# A minibinder against phenylacetate–CoA ligase

The target is phenylacetate–CoA ligase from Halobacteria, possibly a single domain of it.

Target sequence: MNAELALARRKFLATATIGSAAGVAGCTSPTARESGDGADDGRSALRAGKRRVMLFGSTHLQHTDDGDGGNVFAVDPGDVLREDRQRELADLAGRLAEWEPERIAVEWPSAEQEALDDAYASYRDGDLGSLPERLDPTNEIVQIGFRLADQLDHEPPAAVDYPQDLTALLESEETPPSFESLLPDPADVAYPLPALEETIAEDQRLLDEGTLLEYHRHLNDPDRARWNDELLFAAALEGSDLGEYAATSLLTAWYQRNIRIATNLWNGVDGERILLVIGASHVPGLRHLLTVAPMFAPVSPLPYLE

Starting binder sequence: MSAGEFLFEVLLAALQVFIEKNKDDPEKRELARKYRDRMLAYIGDKSMRAQIRALMRKYGLDD

Co-folded model of the target and the binder:
């Protein structure tokens, strides 16, 4: 048994033991579960002991390249430092601040919290020129996460991401997914997918023609957020066969990363109201995990983006 | 990170694993170049293209 598997088994057993003793010291006021999802329900604010997590889906705003052709995998955000975009980001942050988060969390590796703290200090000092390349002034962690934390006079945002080594994960598969199964010919699939190119082109149009507030409302719309999972599930399942699980290992990797983010939200972030700034593609998976994990209640940002 | 960006990371990792497992097979090394070309046909982004090319160079498959 490899060390990673043995560690995962030990963590599972410890968690299950703690969950079985959930009625022990530290019980809060009993509350009946009145809804299966708990998200966006005003009644969730009346339940003692749950951490409320606003799942704010973002896009990568940091412009790292200006290629000659279109990118079917991502939008080009343009120059977010221009004056109108800065006013839109200030408006966005002001709206999110009305929820009164006690802590901001961001999609940054938890092992690199010190680097995030240093960047936040430079940001608060107004020294944008000293921000590291991976957190330059256009990055969504800076433009939304740091802006919001600074506006609220918070400690540095909590880093909650735990990226995995996808190469090592796929190497552990006896038969890794074939390249063809990951990029199937649309003519050969049994389930018609929304075209990736068309979805990204619509995102790009909304980004180009509207405000960043409108764009983020679009990204956090439940149907648009769900499409991210639809893409990953359809690609993985179309690439699979009965008894063959290699193509679905991308779903395993995606869910493992989301589970690790939830782990870090529980163990590394204090407070009753946590606002998580994270890539919108994580939102459907995290909403599910935070719905079923009884110590959490997921919160939609949409009431604040109207 | 968008689902598209995650899919790109998966494709890049899958290409690397394919090359590693087939490093001694000239026909499979040539197939890896065809996979590179398919990825490059979908991607105009200079940073993503540079990552693909760097991977091929790491294994001596650049041309």
């Amino acid at each position: 048994m490899n060390a990673e598997l043995a560690l995962a088994r030990r963590k599972f057993l410890a968690t299950a033991t703690i969950g079985s003793a959930a009625g022990v010291a530290g019980c809060t006021s009993p509350t009946a579960r009145e809804s299966g999802d708990g998200a966006d329900d005003g009644r969730s604010a009346l339940r003692a002991g749950k951490r409320r997590v606003m799942l704010f889906g973002s896009t990568h705003l940091q412009h790292t390249d200006d290629g000659d052709g279109g990118n079917v995998f991502a939008v080009d955000p343009g120059d977010v430092l221009r004056e109108d975009r800065q006013r839109e980001l200030a408006d966005l942050a002001g709206r999110l601040a009305e929820w009164e988060p006690e802590r901001i969390a961001v999609e940054w590796p938890s092992a690199e919290q010190e680097a995030l703290d240093d960047a936040y200090a430079s940001y608060r000092d107004g020294d944008l020129g000293s921000l590291p390349e991976r957190l330059d002034p256009t990055n969504e962690i800076v433009q939304i996460g740091f802006r919001l934390a600074d506006q609220l006079d918070h400690e540095p945002p909590a880093a909650v991401d735990y990226p995995q080594d996808l190469t090592a994960l796929l190497e552990s598969e006896e038969t890794p997914p074939s390249f063809e199964s990951l990029l199937p010919d649309p003519a050969d699939v049994a389930y018609p997918l929304p075209a990736l190119e068309e979805t990204i082109a619509e995102d790009q149009r909304l980004l180009d023609e509207g405000t960043l507030l409108e764009y983020h409302r679009h990204l956090n719309d439940p149907d648009r957020a769900r499409w991210n999972d639809e893409l990953l599930f359809a690609a993985a399942l179309e690439g699979s066969d009965l008894g063959e699980y290699a193509a679905t290992s991308l779903l395993t990797a995606w869910y493992q990363r989301n589970i690790r983010i939830a782990t870090n939200l529980w163990n590394g972030v204090d407070g009753e109201r946590i606002l998580l700034v994270i890539g919108a593609s994580h939102v459907p998976g995290l909403r599910h995990l935070l719905t079923v994990a009884p110590m959490f209640a997921p919160v939609s940002p949409l009431p604040y983006l109207e | 990170m968008s689902a598209g960006e995650f899919l790109f990371e998966v494709l890049l990792a899958a290409l690397q694993v394919f090359i590693e497992k087939n490093k001694d097979d000239p026909e499979k090394r040539e197939l890896a170049r065809k996979y590179r070309d398919r990825m490059l046909a979908y991607i105009g982004d200079k940073s993503m293209r540079a990552q693909i090319r760097a991977l091929m160079r790491k294994y001596g498959l650049d041309d």

All structures and binding effects here are computed predictions that only experiments could confirm.

## The binder's N-terminus and the approach to helix 3

The first mutant carried Ala3Glu, in the binder's N-terminal loop, where alanine touched the target's Asn228 and Leu232. Predicted binding was essentially unchanged, and the starting design remained the current lead. Glu3 lay against the target's Ile200 and near its Asp203, whose like charge may have offset any gain.

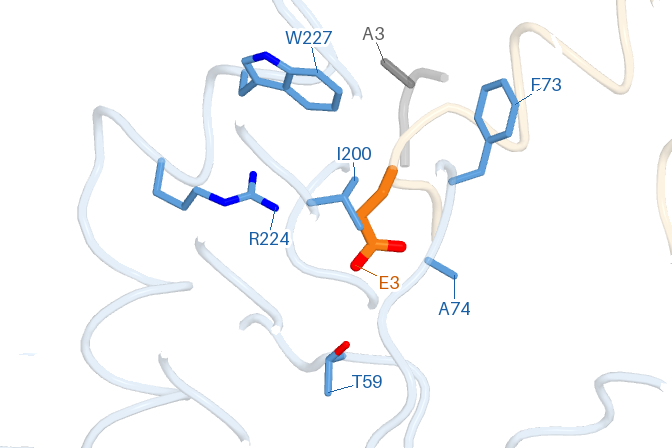
Ala3Glu near the target's Ile200, Arg224 and Trp227, with the old side chain in gray, the new one in orange and target residues in blue. The close-ups each come from a single predicted structure, whose polar contacts are dashed; the discussion ignores those that don't recur across predictions.

Leu7Ile in helix 1 was paired with Lys46Arg in helix 3. The original residues met the target's Phe73 and Asp65, respectively. Predicted binding stayed about level, so neither edit was kept. The binder shifted, placing Ile7 against the target's Leu232 and Leu250 and leaving Arg46 without a steady partner.

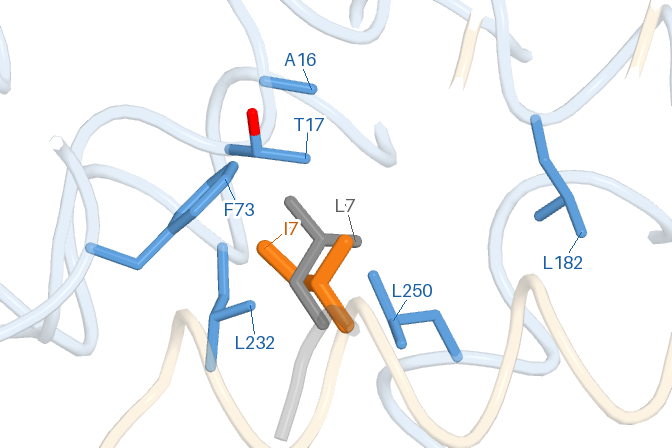
Leu7Ile with the target's Phe73, Leu232 and Leu250.

Asp45Thr changed a binder loop residue that only grazed the target's Asn71. The edit was predicted to be neutral and was dropped. Thr45 formed a hydrogen bond to Asn71, which perhaps added little over bonding to water.

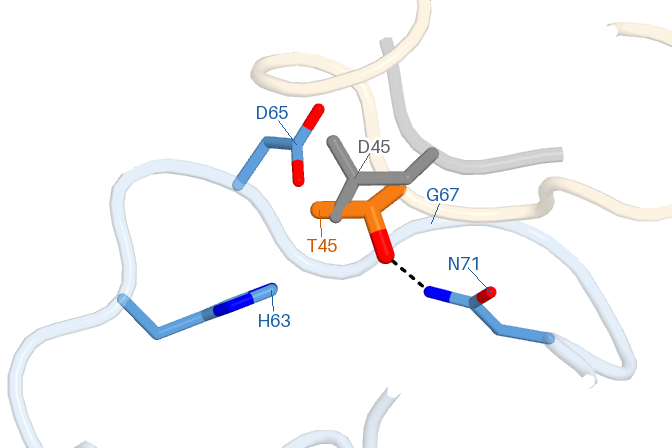
Asp45Thr with the target's His63, Asp65 and Asn71.

Asp45Ile put a hydrophobic side chain at the same lightly engaged position. Predicted binding again held steady, and the current lead stood. Ile45 reached the target's His63, Asn71 and Ala74, while a salt bridge from binder Arg38 replaced binder Tyr35's hydrogen bond to target Glu180. Position 45 appeared tolerant of quite different chemistries.

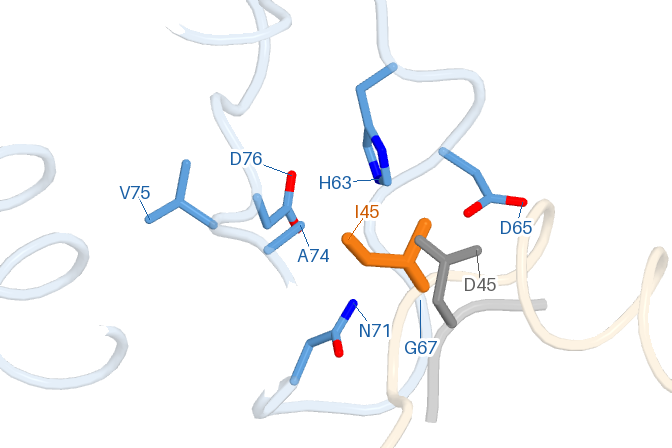
Asp45Ile with the target's His63, Asn71 and Ala74.

## The middle of helix 1

Val10Phe enlarged a binder residue resting on the target's Leu182 and Leu250. This edit was predicted to stabilize the complex, and the mutant became the current lead. The ring kept both partners and added Leu166, Leu170, Pro177 and Ser249, probably filling a largely hydrophobic pocket that valine was too short to occupy.

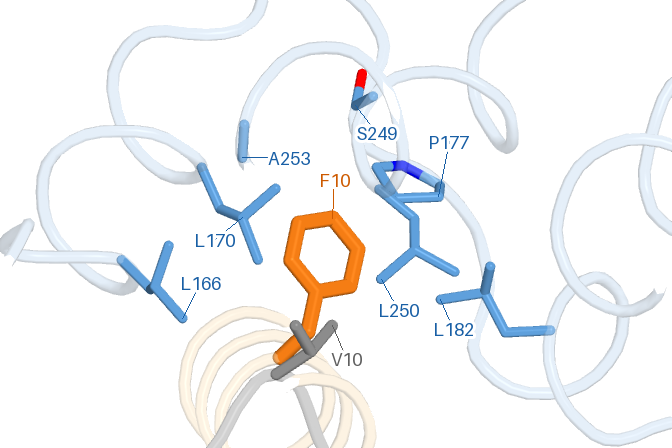
Val10Phe among the target's Leu166, Leu170, Pro177, Leu182 and Leu250.

The next mutant combined Ala13Leu with Met39Ser in helix 2. Ala13 had touched the target's Leu166 and Thr167, and Met39 its Phe179. Predicted binding was much weaker, and both edits were discarded. Leu13 met Leu166 and Leu170, and Ser39 still touched Phe179, but the binder moved and its Phe10 lost Leu166. Crowding at position 13 or reduced hydrophobic bulk at 39 could have been responsible.

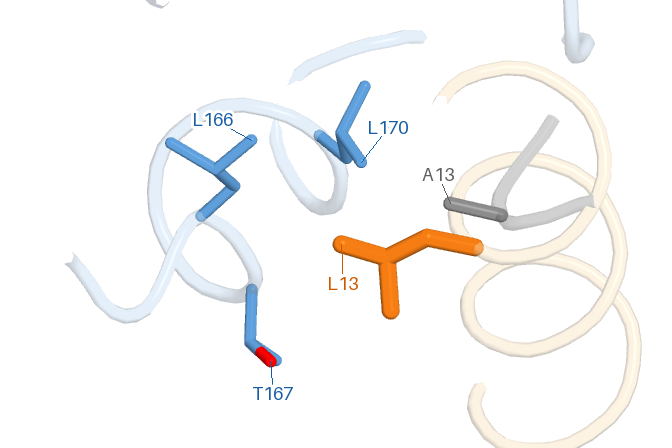
Ala13Leu with the target's Leu166, Thr167 and Leu170.

Phe10Met and Val17Asp replaced the binder's pocket-filling ring and a valine that touched the target's Leu170. Predicted binding hardly moved, and the current lead was retained. In a shifted pose, Met10 held Leu170 and Leu250, while Asp17 had no stable contact. New packing of binder Ala14 and Leu15 on target Phe179 may have compensated.

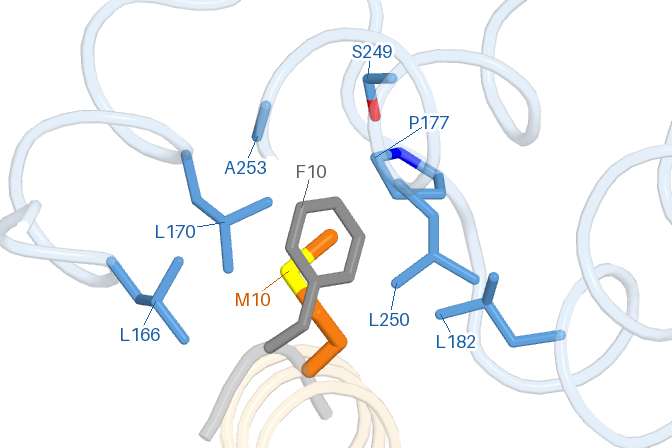
Phe10Met, from the double mutant, with the target's Leu170, Leu182 and Leu250.

Phe10Met was also tried alone, replacing the ring that spanned the target's Leu166, Leu170, Pro177, Leu182, Ser249 and Leu250. Predicted binding was comparable, and Phe10 stayed. Methionine retained only Leu170, Leu182 and Leu250, suggesting that hydrophobic reach mattered more than aromaticity.

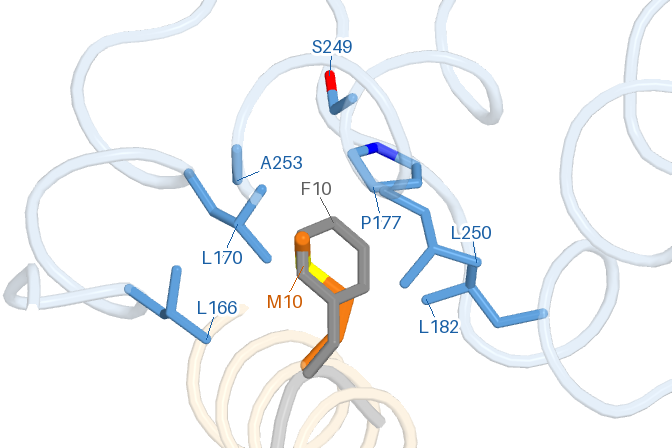
Phe10Met alone, with the target's Leu170, Leu182 and Leu250.

## The N-terminal loop and the length of helix 1

Ala3Glu was tested again, now with Phe10 present. Ala3 touched the target's Asn228 and Leu232 and made a backbone hydrogen bond to its Ser281. Predicted binding was stronger, making this mutant the current lead. Glu3 formed a salt bridge with Arg224, lay against Trp227 and Ser281, and hydrogen-bonded to the Asn228 backbone. The edit's value apparently depended on context: here the carboxylate found a positive partner instead of Asp203.

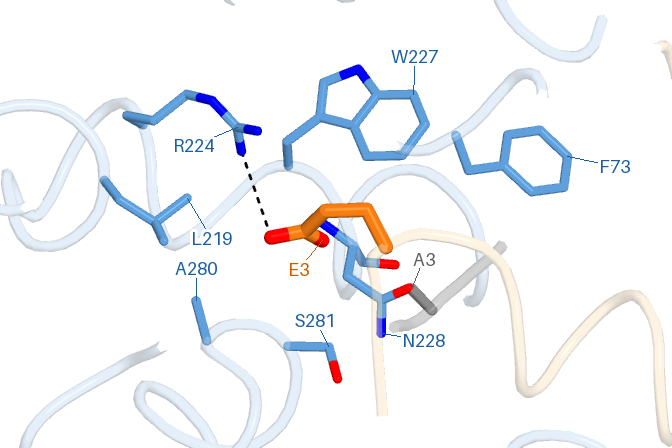
Ala3Glu with the target's Arg224, Trp227, Asn228 and Ser281.

Leu7Phe came with Lys46Pro. Binder Leu7 now sat on the target's Leu231 and Leu250, while Lys46 only brushed its Asp68. The pair left predicted binding much as it was and was not adopted. Phe7 added Leu183, Leu193, Leu232 and Ala235, and Pro46 skimmed Gly70. The contacts did not explain why broader packing brought no gain.

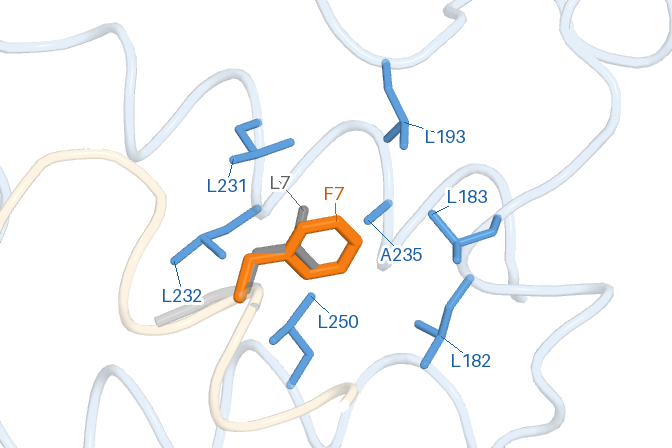
Leu7Phe with the target's Leu183, Leu193, Leu231 and Leu250.

Phe6Leu was combined with Lys46Arg. Binder Phe6 was nestled among the target's Leu166, Leu232, Leu250, Ala253 and Trp254, whereas Lys46 had just its marginal contact with Asp68. The mutant was predicted to destabilize the complex greatly and was set aside. Leu6 kept only Leu232 and Trp254, Arg46 found no lasting partner, and binder Glu3 ended up near target Asp203. Losing the ring was the likelier cause, since Lys46Arg had appeared in a neutral mutant, though neither edit was tested alone.

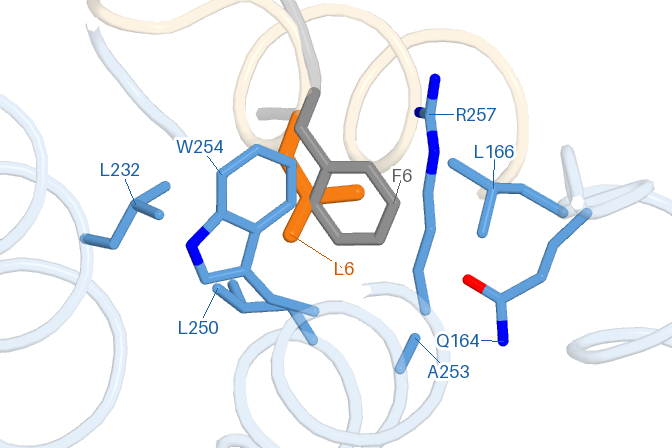
Phe6Leu with the target's Leu166, Leu232, Leu250 and Trp254.

Leu7Phe returned alongside Ala14Met. Leu7 contacted the target's Leu231 and Leu250, and Ala14 scarcely reached its Leu170. Together the edits were predicted to stabilize the complex, and both entered the current lead. Phe7 made the same contacts as before, while Met14 stretched across Leu170, Pro177, Ser178, Phe179 and Leu182. Methionine plausibly covered unused hydrophobic surface, but its contribution was not isolated.

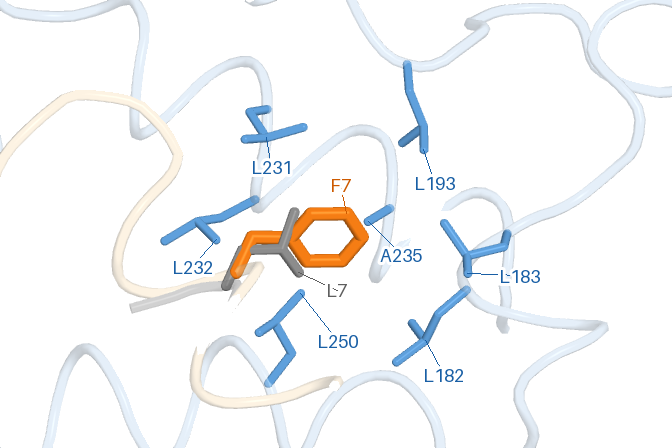
Leu7Phe, from the mutant with Ala14Met, among the target's Leu183, Leu193, Leu231 and Leu232.

Leu15Tyr altered a binder residue lying on the target's Phe179. Predicted binding was weaker, so leucine stayed. Tyr15 gained no further partner, and binder Phe8 lost contact with target Val72. The larger, more polar side chain may have disturbed how helix 1 sat.

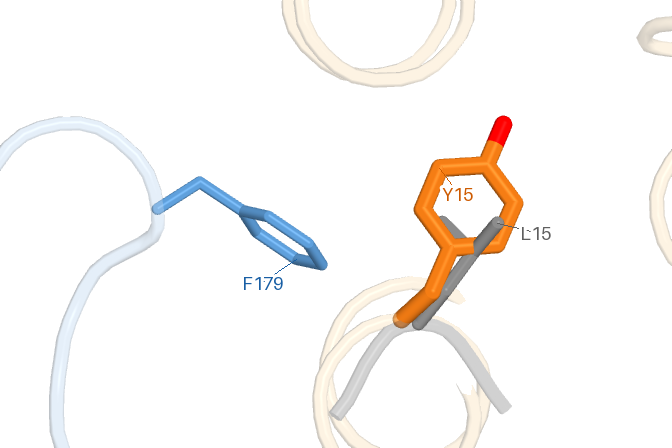
Leu15Tyr beside the target's Phe179.

## Helices 2 and 3

Ser47Tyr changed a residue in binder helix 3 that lightly touched the target's Asn71 and Val72. There was no clear change in predicted binding, and serine was retained. Tyr47 leaned on the target's Phe73, in a loop that may have been too exposed to reward extra bulk.

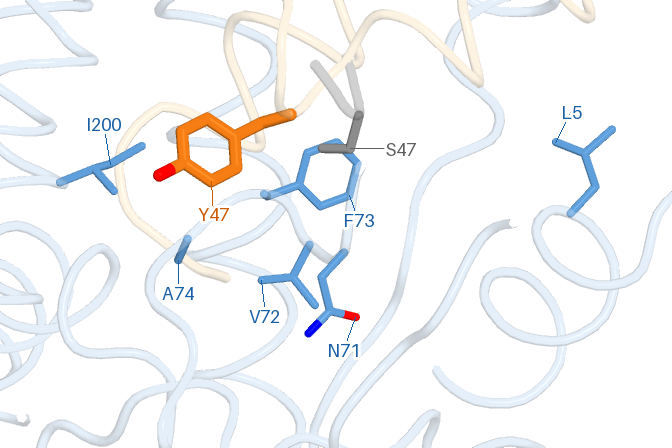
Ser47Tyr with the target's Asn71, Val72 and Phe73.

Tyr35His and Tyr42Phe both lay in binder helix 2. Tyr35 touched the target's Phe179 and Glu180, while Tyr42 met its Leu183, Leu193 and Leu196 and hydrogen-bonded to the Pro194 backbone. Predicted binding was stronger, and this mutant took over as the current lead. His35 kept only Phe179, Phe42 kept Leu183 and Leu193, and binder Phe7 gained target Leu182. Removing a hydroxyl among leucines may have helped, but the reduced contacts at the edited positions offered no clear explanation, and neither edit could be credited alone.

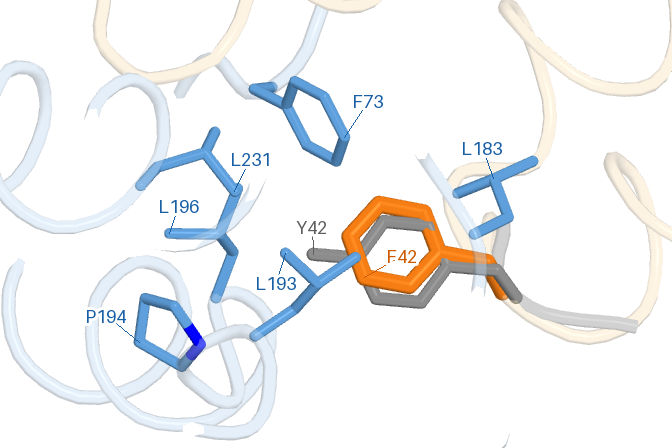
Tyr42Phe with the target's Leu183, Leu193, Pro194 and Leu196.

Met48Leu replaced a binder residue resting against the target's Val72 and Phe73. Predicted binding was about the same, and the edit was not kept. Leucine held both partners, so either hydrophobic side chain seemed adequate.

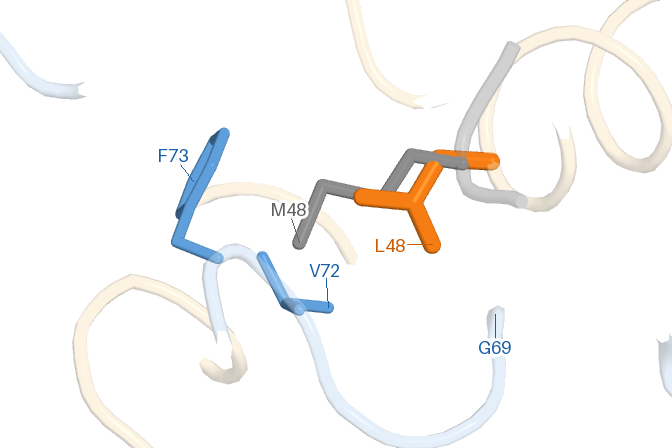
Met48Leu with the target's Val72 and Phe73.

## The interface as a whole

The best design carried Ala3Glu, Leu7Phe, Val10Phe, Ala14Met, Tyr35His and Tyr42Phe. Its interface was modelled with confidence, and its predicted binding was far stronger than that of the starting design.

Final binder sequence: MSEGEFFFEFLLAMLQVFIEKNKDDPEKRELARKHRDRMLAFIGDKSMRAQIRALMRKYGLDD

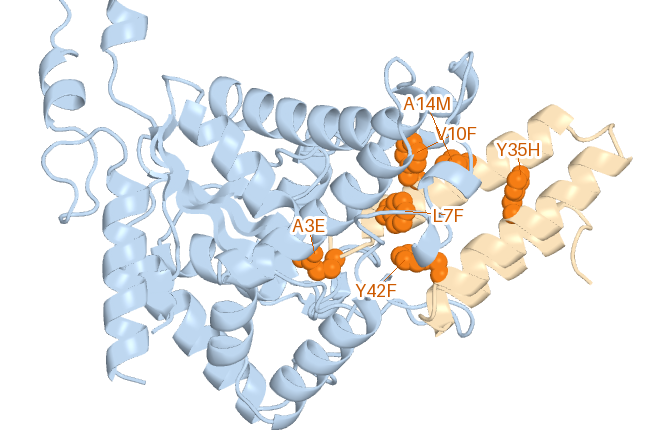
The final complex, with the target in pale blue, the binder in pale orange and side chains that differ from the start as orange spheres.

The predictions favored large hydrophobic side chains along one face of binder helix 1. These were Phe6 against the target's Leu250 and Trp254, Phe7 among its Leu183, Leu193 and Leu231, and Phe or Met at position 10 between its Leu170, Leu182 and Leu250. Binder Leu11, Met14 and Leu15 extended this surface to target Phe179. They also favored glutamate at binder position 3 when it could reach target Arg224 rather than Asp203, and His35 and Phe42 as a pair over the two tyrosines.

Edits at binder positions 45, 47 and 48 made little predicted difference. The predictions argued against tyrosine at 15, against the mutant that shrank Phe6 while changing Lys46, and against enlarging Ala13 while trimming Met39 to serine.